Designing an antibody Fv against an AP2-like integrase N-terminal domain-containing protein

The target, from Streptosporangiaceae: MNLSYDVKLWEIKRNQSSKAPSYVVRWAVGRKERSRSFRTKALAESFLSDLRQAAKRGEAFDIDTGLPVSIAQSKKT

The starting Fv: VH: EVQLVESGGGLVQPGGSLRLSCAASGFTISSDLISWVRQAPGKGLEWVSLITRFGNIFYADSVKGRFIISRDNSKNTLYLQMNSLRAEDTAVYYCARVNDHLAMDVWGQGTTVTVSS VL: DIQLTQSPSFLSASVGDRVTITCRASQGSYILLAWYQQKPGKAPKLLIYGDSNLQSGVPSRFSGSGSGTEFKLTISSLQPEDFATYYCQQTGRVPGNTFGQGTRLEIK

A model of the two together, with the target as the first chain:
């Protein structure tokens, strides 16, 4: 498992596609940039808020998924 | 050769301040995650602080509000400004480079801080 | 915070022995473990990262295993230079204390 604390988060960008507008969350974990598109601004804001909170807590992010360990994987005993 | 060298340790009274330096050679200090780790006499290792490549900073609860990590890229040097020092801050202070798997793969030799009346 | 407890805290062994040091985490969240060797008056040296990956330059007699809340460092055949203190470290979060209390390995 490849992890990093090195996280950068950008502001939400509205994509003005002629077919369907979308809201893009961009972020970086280590040297890998990631993006994810959402149909609504509210969905993008919720996702970005989850990433920001994890980063502020000092949670490591999985480089391969781009997600905090708590979200990327769950472990049942 | 990748190397880290700490300096600036010494004897200081409780409530005093001290600035530690960690000079890097063989790599650019802003290109990696760097951590401060301390070890009290006869005790184990205790993580103190971390600075990431993007400049995110984290502190252990025991030092939060008193210690300030920073770096000067023109000197390829990391600093730890220690304020309001207490006897329990007495330790050898190491700086260490954190690798892509979050383990500390390069360590300095340490600098000793003694907080005593 | 995740607390790490190493067992045993002290171990006496002979050259050629196989030894195992256990690191147990207080919580079952995902954690990633590293192991370090430290000799008196020296900085720690990385042995194992990412639970089981051998650091470059570390002899193959060292191995790491485990997952979840229980992790082990194994030395398959002790050498004279292996008598030291060993620490585990969780690397999955940046909470306060991330190291185990240490295991001192001495010659019998």
């Amino acid at each position: 498992m490849n992890l990093s604390y090195d996280v950068k988060l950008w502001e939400i960008k509205r994509n003005q596609s002629s077919k369907a507008p979308s809201y893009v969350v961009r972020w970086a974990v280590g040297r890998k940039e990631r993006s994810r598109s959402f149909r609504t601004k509210a969905l993008a804001e919720s996702f970005l808020s989850d990433l920001r909170q994890a980063a502020k807590r000092g949670e490591a992010f999985d480089i391969d998924t781009g997600l905090p360990v708590s979200i990327a994987q769950s472990k049942k005993t | 050769e990748v190397q880290l060298v700490e300096s600036g340790g010494g004897l200081v009274q409780p409530g005093g301040s001290l600035r530690l330096s960690c000079a890097a050679s063989g790599f650019t200090i802003s290109s990696d995650l760097i951590s401060w780790v301390r070890q009290a006499p006869g005790k184990g290792l205790e993580w103190v602080s971390l600075i990431t490549r993007f400049g995110n900073i984290f502190y252990a609860d025991s030092v939060k509000g008193r210690f300030i990590i920073s770096r000067d890229n023109s000197k390829n040097t990391l600093y730890l400004q220690m304020n309001s020092l207490r006897a329990e801050d007495t330790a050898v202070y190491y700086c260490a480079r954190v690798n892509d798997h979050l383990a500390m793969d390069v360590w300095g030799q340490g600098t000793t801080v003694t907080v005593s009346s | 915070d995740i607390q790490l407890t190493q067992s045993p805290s002290f171990l006496s062994a002979s050259v050629g022995d196989r030894v195992t040091i256990t690191c147990r985490a207080s919580q079952g969240s995902y954690i990633l473990l590293a192991w370090y060797q430290q000799k008196p008056g020296k900085a720690p040296k990385l042995l194992i990262y990412g639970d089981s990956n051998l650091q470059s330059g570390v002899p193959s007699r060292f191995s790491g295993s485990g997952s979840g809340t229980e992790f082990k460092l194994t030395i398959s055949s002790l050498q004279p230079e292996d008598f030291a203190t060993y620490y585990c470290q969780q690397t999955g979060r940046v909470p306060g204390n991330t190291f185990g209390q240490g295991t001192r390995l001495e010659i019998k």

The site centres on target Y5 and D6, in a loop near the N-terminus. Around them lie M1 to S4, strand residues V7, K8 and A28, loop residues G30, R31 and G58 to A60, and helical V69 and Q73. Numbering is sequential along each chain, with no antibody scheme applied.

All structures and outcomes here are computed predictions, and none has been checked by experiment. Each trial modifies the best design so far, called the reference, and is compared with it.

Trial 1. Light-chain G92W puts a bulky indole in CDR-L3, where glycine only grazes target L3, Y5 and A60. The prediction is essentially unchanged, and the reference stays. W92 rests against target E59 and forms a backbone hydrogen bond with A60. Its neighbours gain contacts along target R57 to E59, but light-chain V94 stops packing on G58, so the rearrangement may be an even trade.

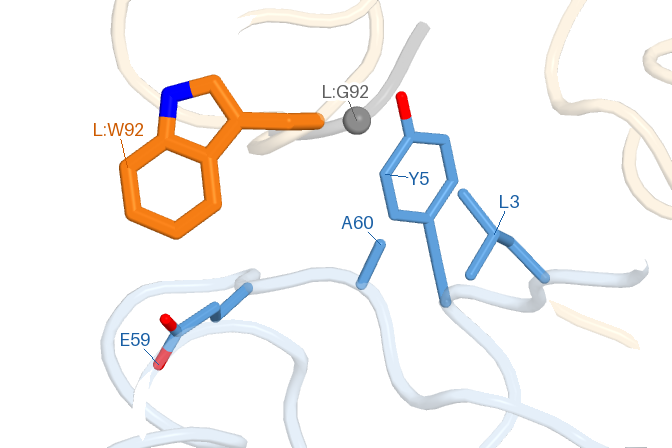
Light-chain G92W with target L3, Y5, E59 and A60; in the close-ups the old side chain is gray, the new one orange and the target blue. Throughout, dashed lines are the polar contacts of just the one model drawn; the text follows the consensus of the predictions, so the two can differ.

Trial 2. Light-chain T91V swaps a hydroxyl for a methyl on a residue whose backbone hydrogen-bonds to target Y5. This makes no appreciable predicted difference and is set aside. V91 hardly reaches Y5, but the backbone of light-chain G92 takes up the bond, which may explain the tolerance.

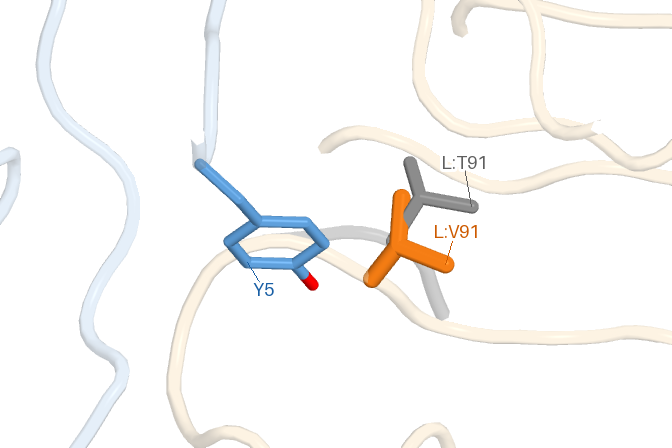
Light-chain T91V beside target Y5.

Trial 3. Light-chain Y30F removes the hydroxyl from a CDR-L1 ring lying against target M1, V69 and Q73. The variant comes out level with the reference, which is kept. Its pose is too uncertain to read contacts from, though the result suggests that the hydroxyl contributes little.

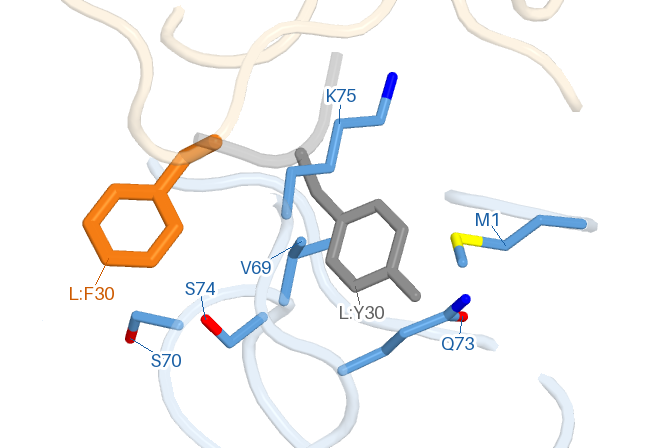
Light-chain Y30F near target M1, V69 and Q73.

Trial 4. Light-chain Y30L replaces the same ring, which covers target M1, V69 and Q73, with a branched aliphatic group. Again there is neither a predicted gain nor a loss, and the reference stands. No reliable pose emerges, but an aromatic ring seems dispensable here.

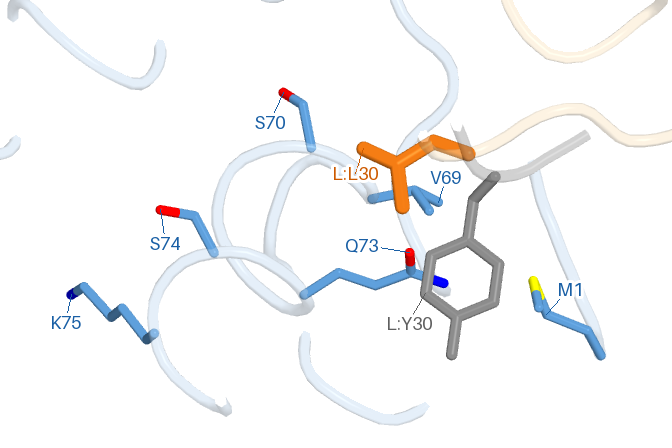
Light-chain Y30L near target M1, V69 and Q73.

Trial 5. Heavy-chain S31D brings a negative charge to CDR-H1, where serine only brushes target R31. The prediction holds steady, so the change is not adopted. Aspartate also stays at the fringe of R31, apparently too distant for a salt bridge.

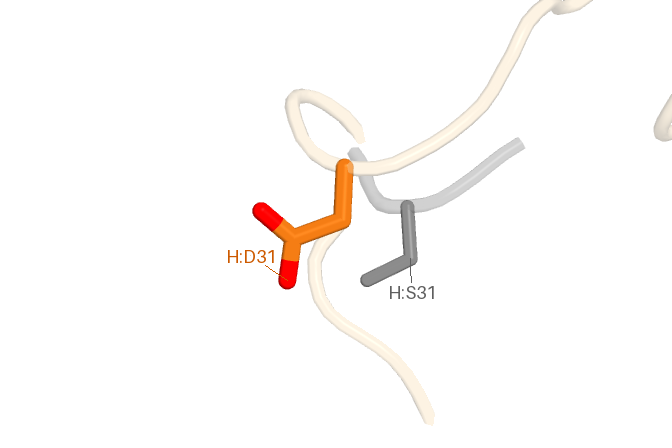
Heavy-chain S31D, with no target residue near enough to draw.

Trial 6. Heavy-chain F58L is combined with light-chain G28S, T91D and G92D. In the reference, F58 rests on target G58, and G28 has no lasting contact. T91 bonds to target Y5 through its backbone, while G92 skims L3, Y5 and A60. A predicted loss follows, and the set is dropped. The pose is unresolved. Carboxylates may be costly beside this largely nonpolar patch, but no single change can be blamed.

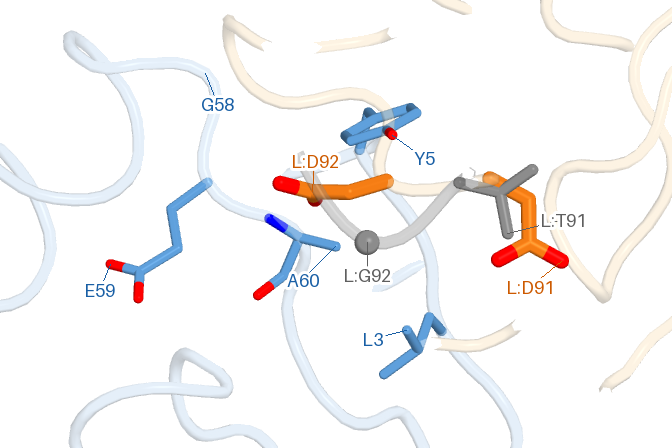
Light-chain G92D and T91D, laid onto the earlier design's pose, with target L3, Y5 and G58 to A60.

Trial 7. The heavy chain receives L33Y, T52R, F54V and L102H. L33 and T52 both lie against target Y5 and D6, with T52 hydrogen-bonding to D6. F54 covers target D6, V7, K8 and A28 and bonds to D6 through its backbone, while L102 meets L3 and Y5. The combination is rejected as a predicted loss. It has no dependable pose, and although it plausibly disrupts the fit around Y5 and D6, the causes cannot be separated.

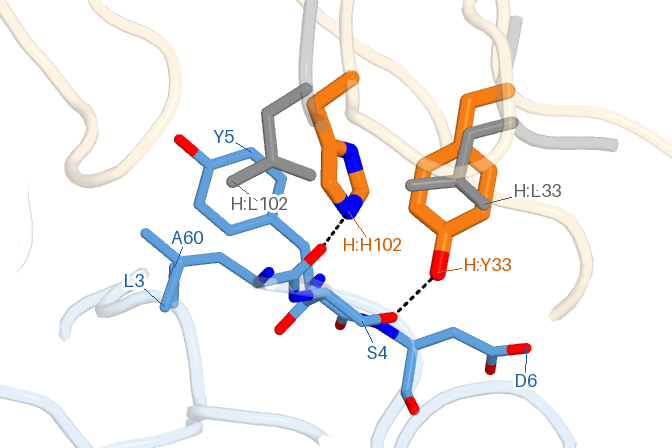
Heavy-chain L102H and L33Y with target L3 to D6 and A60.

Trial 8. Heavy-chain R53K exchanges one positive side chain for another in CDR-H2. Arginine packs against target D6, making a salt bridge and a backbone hydrogen bond with it. It also bonds to the backbone of target G30 and sits near the like-charged R31. The predicted outcome is a tie, and arginine stays. Lysine could preserve the attraction to D6, but the model cannot place it with confidence.

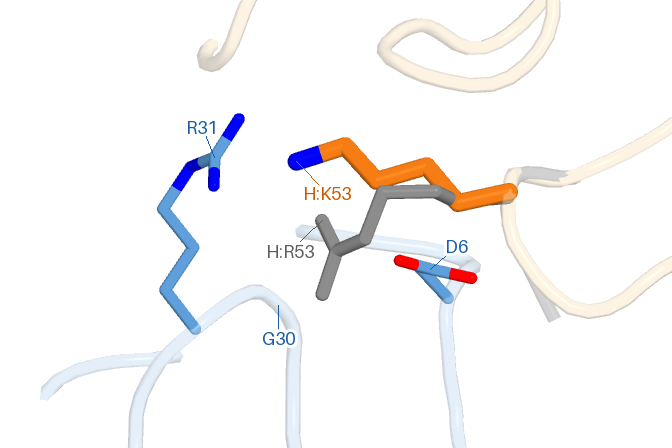
Heavy-chain R53K, laid onto the earlier design's pose, with target D6, G30 and R31.

Trial 9. Heavy-chain L102H is now tested alone, replacing the CDR-H3 leucine that nestles against target L3 and Y5. It gives a predicted loss and is discarded. With no trustworthy pose, we can only infer that a polar imidazole suits this hydrophobic spot less well. The change may also have contributed to the result of trial 7.

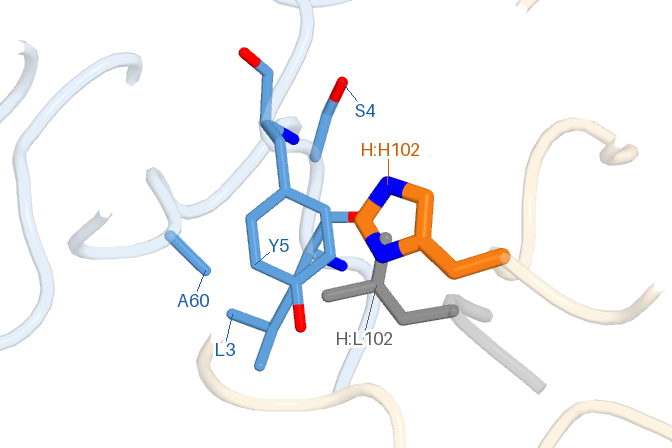
Heavy-chain L102H with target L3, S4, Y5 and A60.

Trial 10. Heavy-chain F58E substitutes a carboxylate for the ring resting on target G58. The reference survives, as this is a predicted loss. The new contacts are uncertain. Glycine exposes the backbone to a flat ring, and a flexible, charged glutamate probably covers that surface poorly.

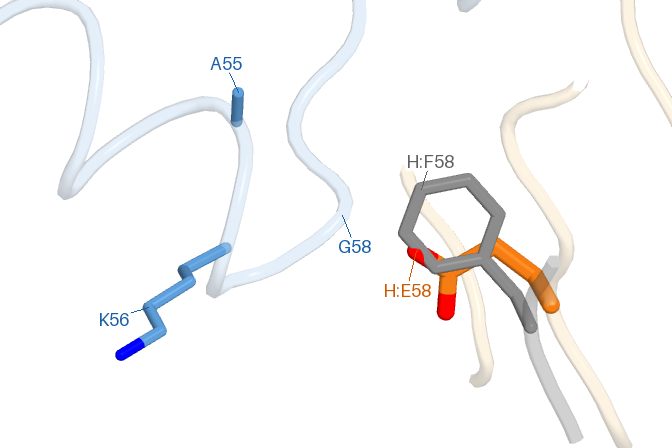
Heavy-chain F58E near target A55, K56 and G58.

Trial 11. Heavy-chain L50K, F54W and F58L accompany light-chain R93Y. L50 touches target Y5, F54 spans D6 to K8 and A28, and F58 lies on G58. The backbones of F54 and R93 bond to target D6 and Y5, respectively. Together the changes bring a predicted loss and are not retained. The pose is unclear. A buried lysine or an oversized indole could be responsible, as could F58L, which also appeared in trial 6.

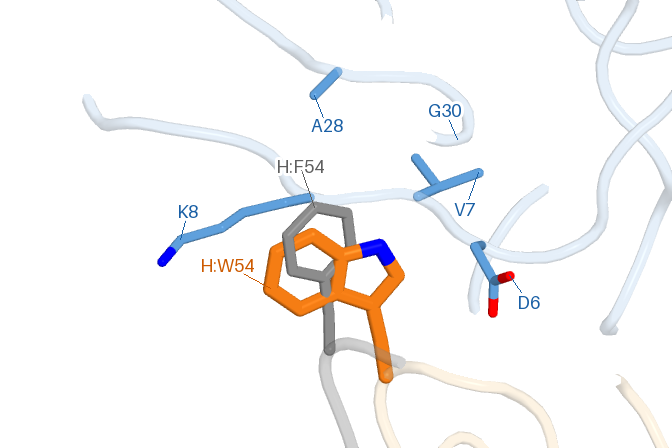
Heavy-chain F54W with target D6, V7, K8, A28 and G30.

Trial 12. Light-chain P95I replaces a CDR-L3 proline that has no consistent contact with the target. The result is a predicted gain, and this becomes the reference. I95 packs against target Y5 and G58 and forms a backbone hydrogen bond with G58. In the light chain, the G92 backbone now bonds to target Y5, the R93 backbone bonds to A60, and Y30 reaches L3. Heavy-chain L50 loses touch with Y5. Removing proline frees a backbone NH and relaxes the loop, which may let it settle more closely.

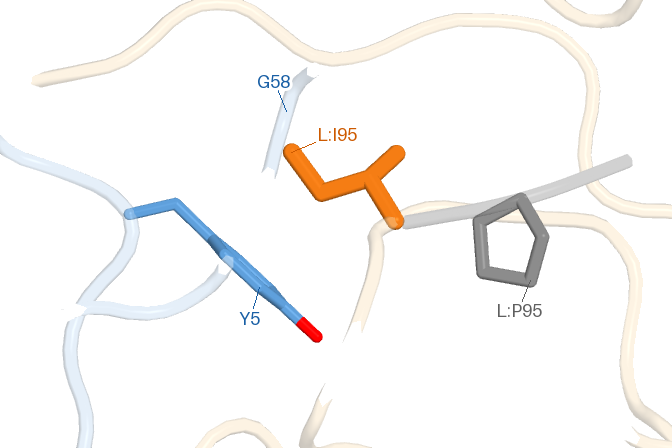
Light-chain P95I with target Y5 and G58, the old binder laid onto the new pose.

Trial 13. Heavy-chain F54L trades the ring for a smaller hydrophobic group. In the current reference, F54 lies across target D6, V7 and K8, with a backbone bond to D6. The predicted loss is large, so phenylalanine remains. No pose is well supported, but hydrophobicity alone appears insufficient: the ring's size and flat shape probably matter against this strand.

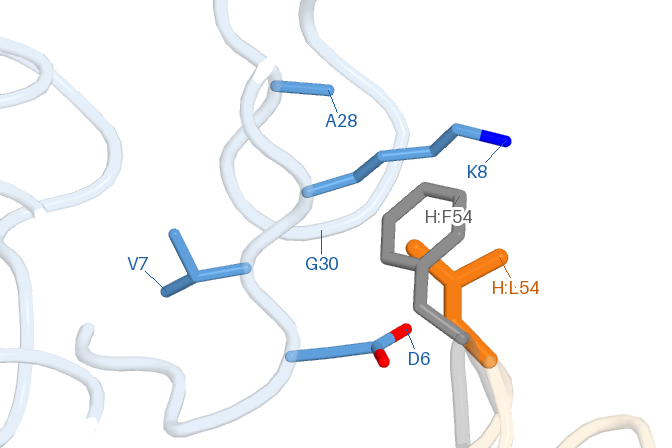
Heavy-chain F54L with target D6, V7, K8, A28 and G30.

Trial 14. Light-chain G92L adds a side chain to the glycine whose backbone now bonds to target Y5. A predicted gain makes this the new reference, with I95 retained. L92 bonds instead to the backbone of target A60 and packs against V69. In the heavy chain, L50 regains target Y5, and the backbones of S31 and D100 bond to R31 and L3. Light-chain S29 gives up a bond to target Q73, and Y30 leaves M1 and L3. Tryptophan also bonded to A60 without benefit, so leucine's fit against V69 may be the difference, though trial 1 lacked I95.

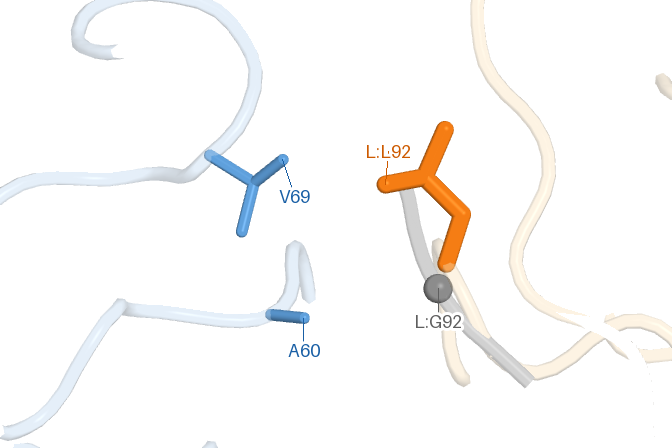
Light-chain G92L with target A60 and V69, the old binder laid onto the new pose.

Trial 15. Heavy-chain S31A joins light-chain Y30R, L32F and T91V. The backbones of S31 and T91 bond to target R31 and Y5, while Y30 touches V69 and Q73, and L32 touches L3. All four changes carry forward into the reference on a predicted gain. A31 and V91 keep the backbone bonds, which need no hydroxyl. R30 lies against target Q73 and bonds to it through the backbone, and F32 spreads across M1, L3 and V69. Broader hydrophobic cover is a plausible reason, but no change is isolated in this background, and T91V alone was neutral earlier.

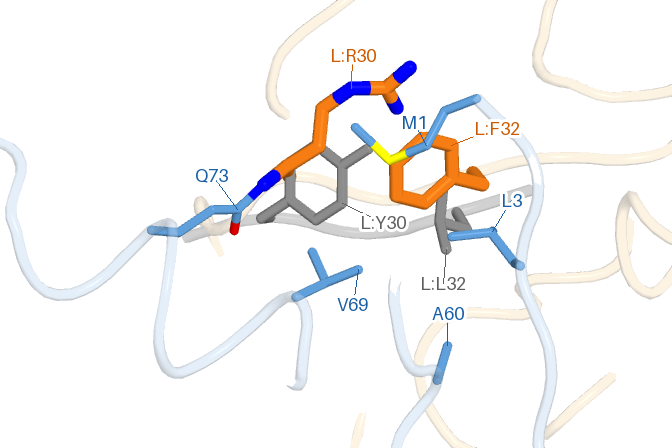
Light-chain Y30R and L32F with target M1, L3, A60, V69 and Q73.

Trial 16. Heavy-chain F54N, H101L and L102T are combined with light-chain L92R. F54 covers target D6 to K8 and A28, H101 bonds to the M1 backbone, and L102 contacts L3 to Y5 and A60. L92 holds target A60 and V69. A large predicted loss leaves the reference in place. N54 bonds to target D6 but packs only on K8, L101 scarcely meets N2, and T102 keeps just Y5. R92 makes a backbone bond to Y5, leaving A60 and V69 to light-chain R93. Heavy-chain L33 and D100 and light-chain R30 also lose contacts. Reduced hydrophobic packing would agree with trials 9 and 13, although the blame cannot be apportioned.

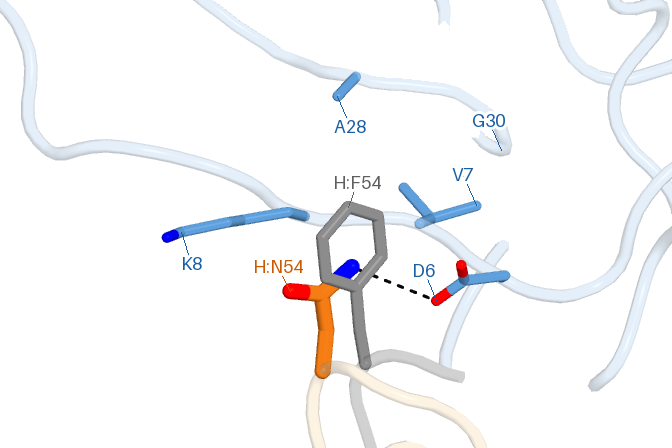
Heavy-chain F54N with target D6, V7, K8, A28 and G30.

The best design overall comes from trial 15. It carries heavy-chain S31A and light-chain Y30R, L32F, T91V, G92L and P95I. It represents a large predicted gain over the start, with an interface modelled at moderate confidence.

Its sequence: VH: EVQLVESGGGLVQPGGSLRLSCAASGFTISADLISWVRQAPGKGLEWVSLITRFGNIFYADSVKGRFIISRDNSKNTLYLQMNSLRAEDTAVYYCARVNDHLAMDVWGQGTTVTVSS VL: DIQLTQSPSFLSASVGDRVTITCRASQGSRIFLAWYQQKPGKAPKLLIYGDSNLQSGVPSRFSGSGSGTEFKLTISSLQPEDFATYYCQQVLRVIGNTFGQGTRLEIK

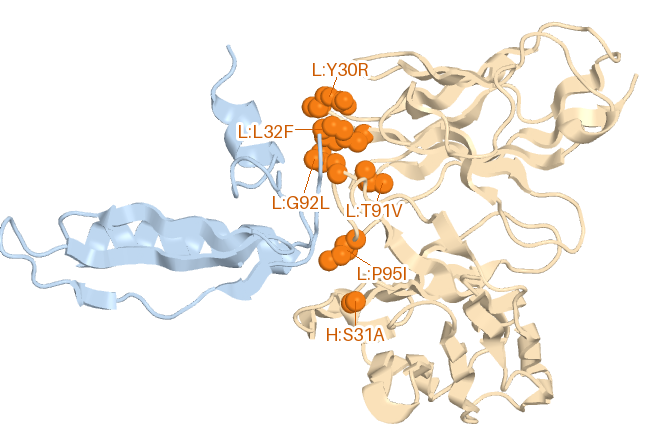
The final complex, with the target pale blue, the binder pale orange and the side chains that differ from the start as orange spheres.

What does this target want? The predictions favor nonpolar cover around target Y5, supplied by heavy-chain L33, L50 and L102 and light-chain V94. They favor polar partners for target D6, here heavy-chain T52 and a positive residue at 53. Phenylalanine is preferred at heavy-chain 54, against the target strand, and at 58, over target G58.

On the light chain, the predictions favor leucine at 92, reaching target V69, and isoleucine over proline at 95, which ends up against target R57. Both belong to a loop that makes backbone hydrogen bonds with target Y5, G58 and A60. Light-chain F32 suits the target's M1, L3 and V69 patch, though it was tested only in combination. Light-chain 30 and heavy-chain 31 look permissive.

The clearest things to avoid, by prediction, are shrinking heavy-chain F54, making heavy-chain L102 polar and putting an acid at heavy-chain 58. Sets of changes that replaced several of the residues around target Y5 and D6 with polar or charged ones were also disfavored.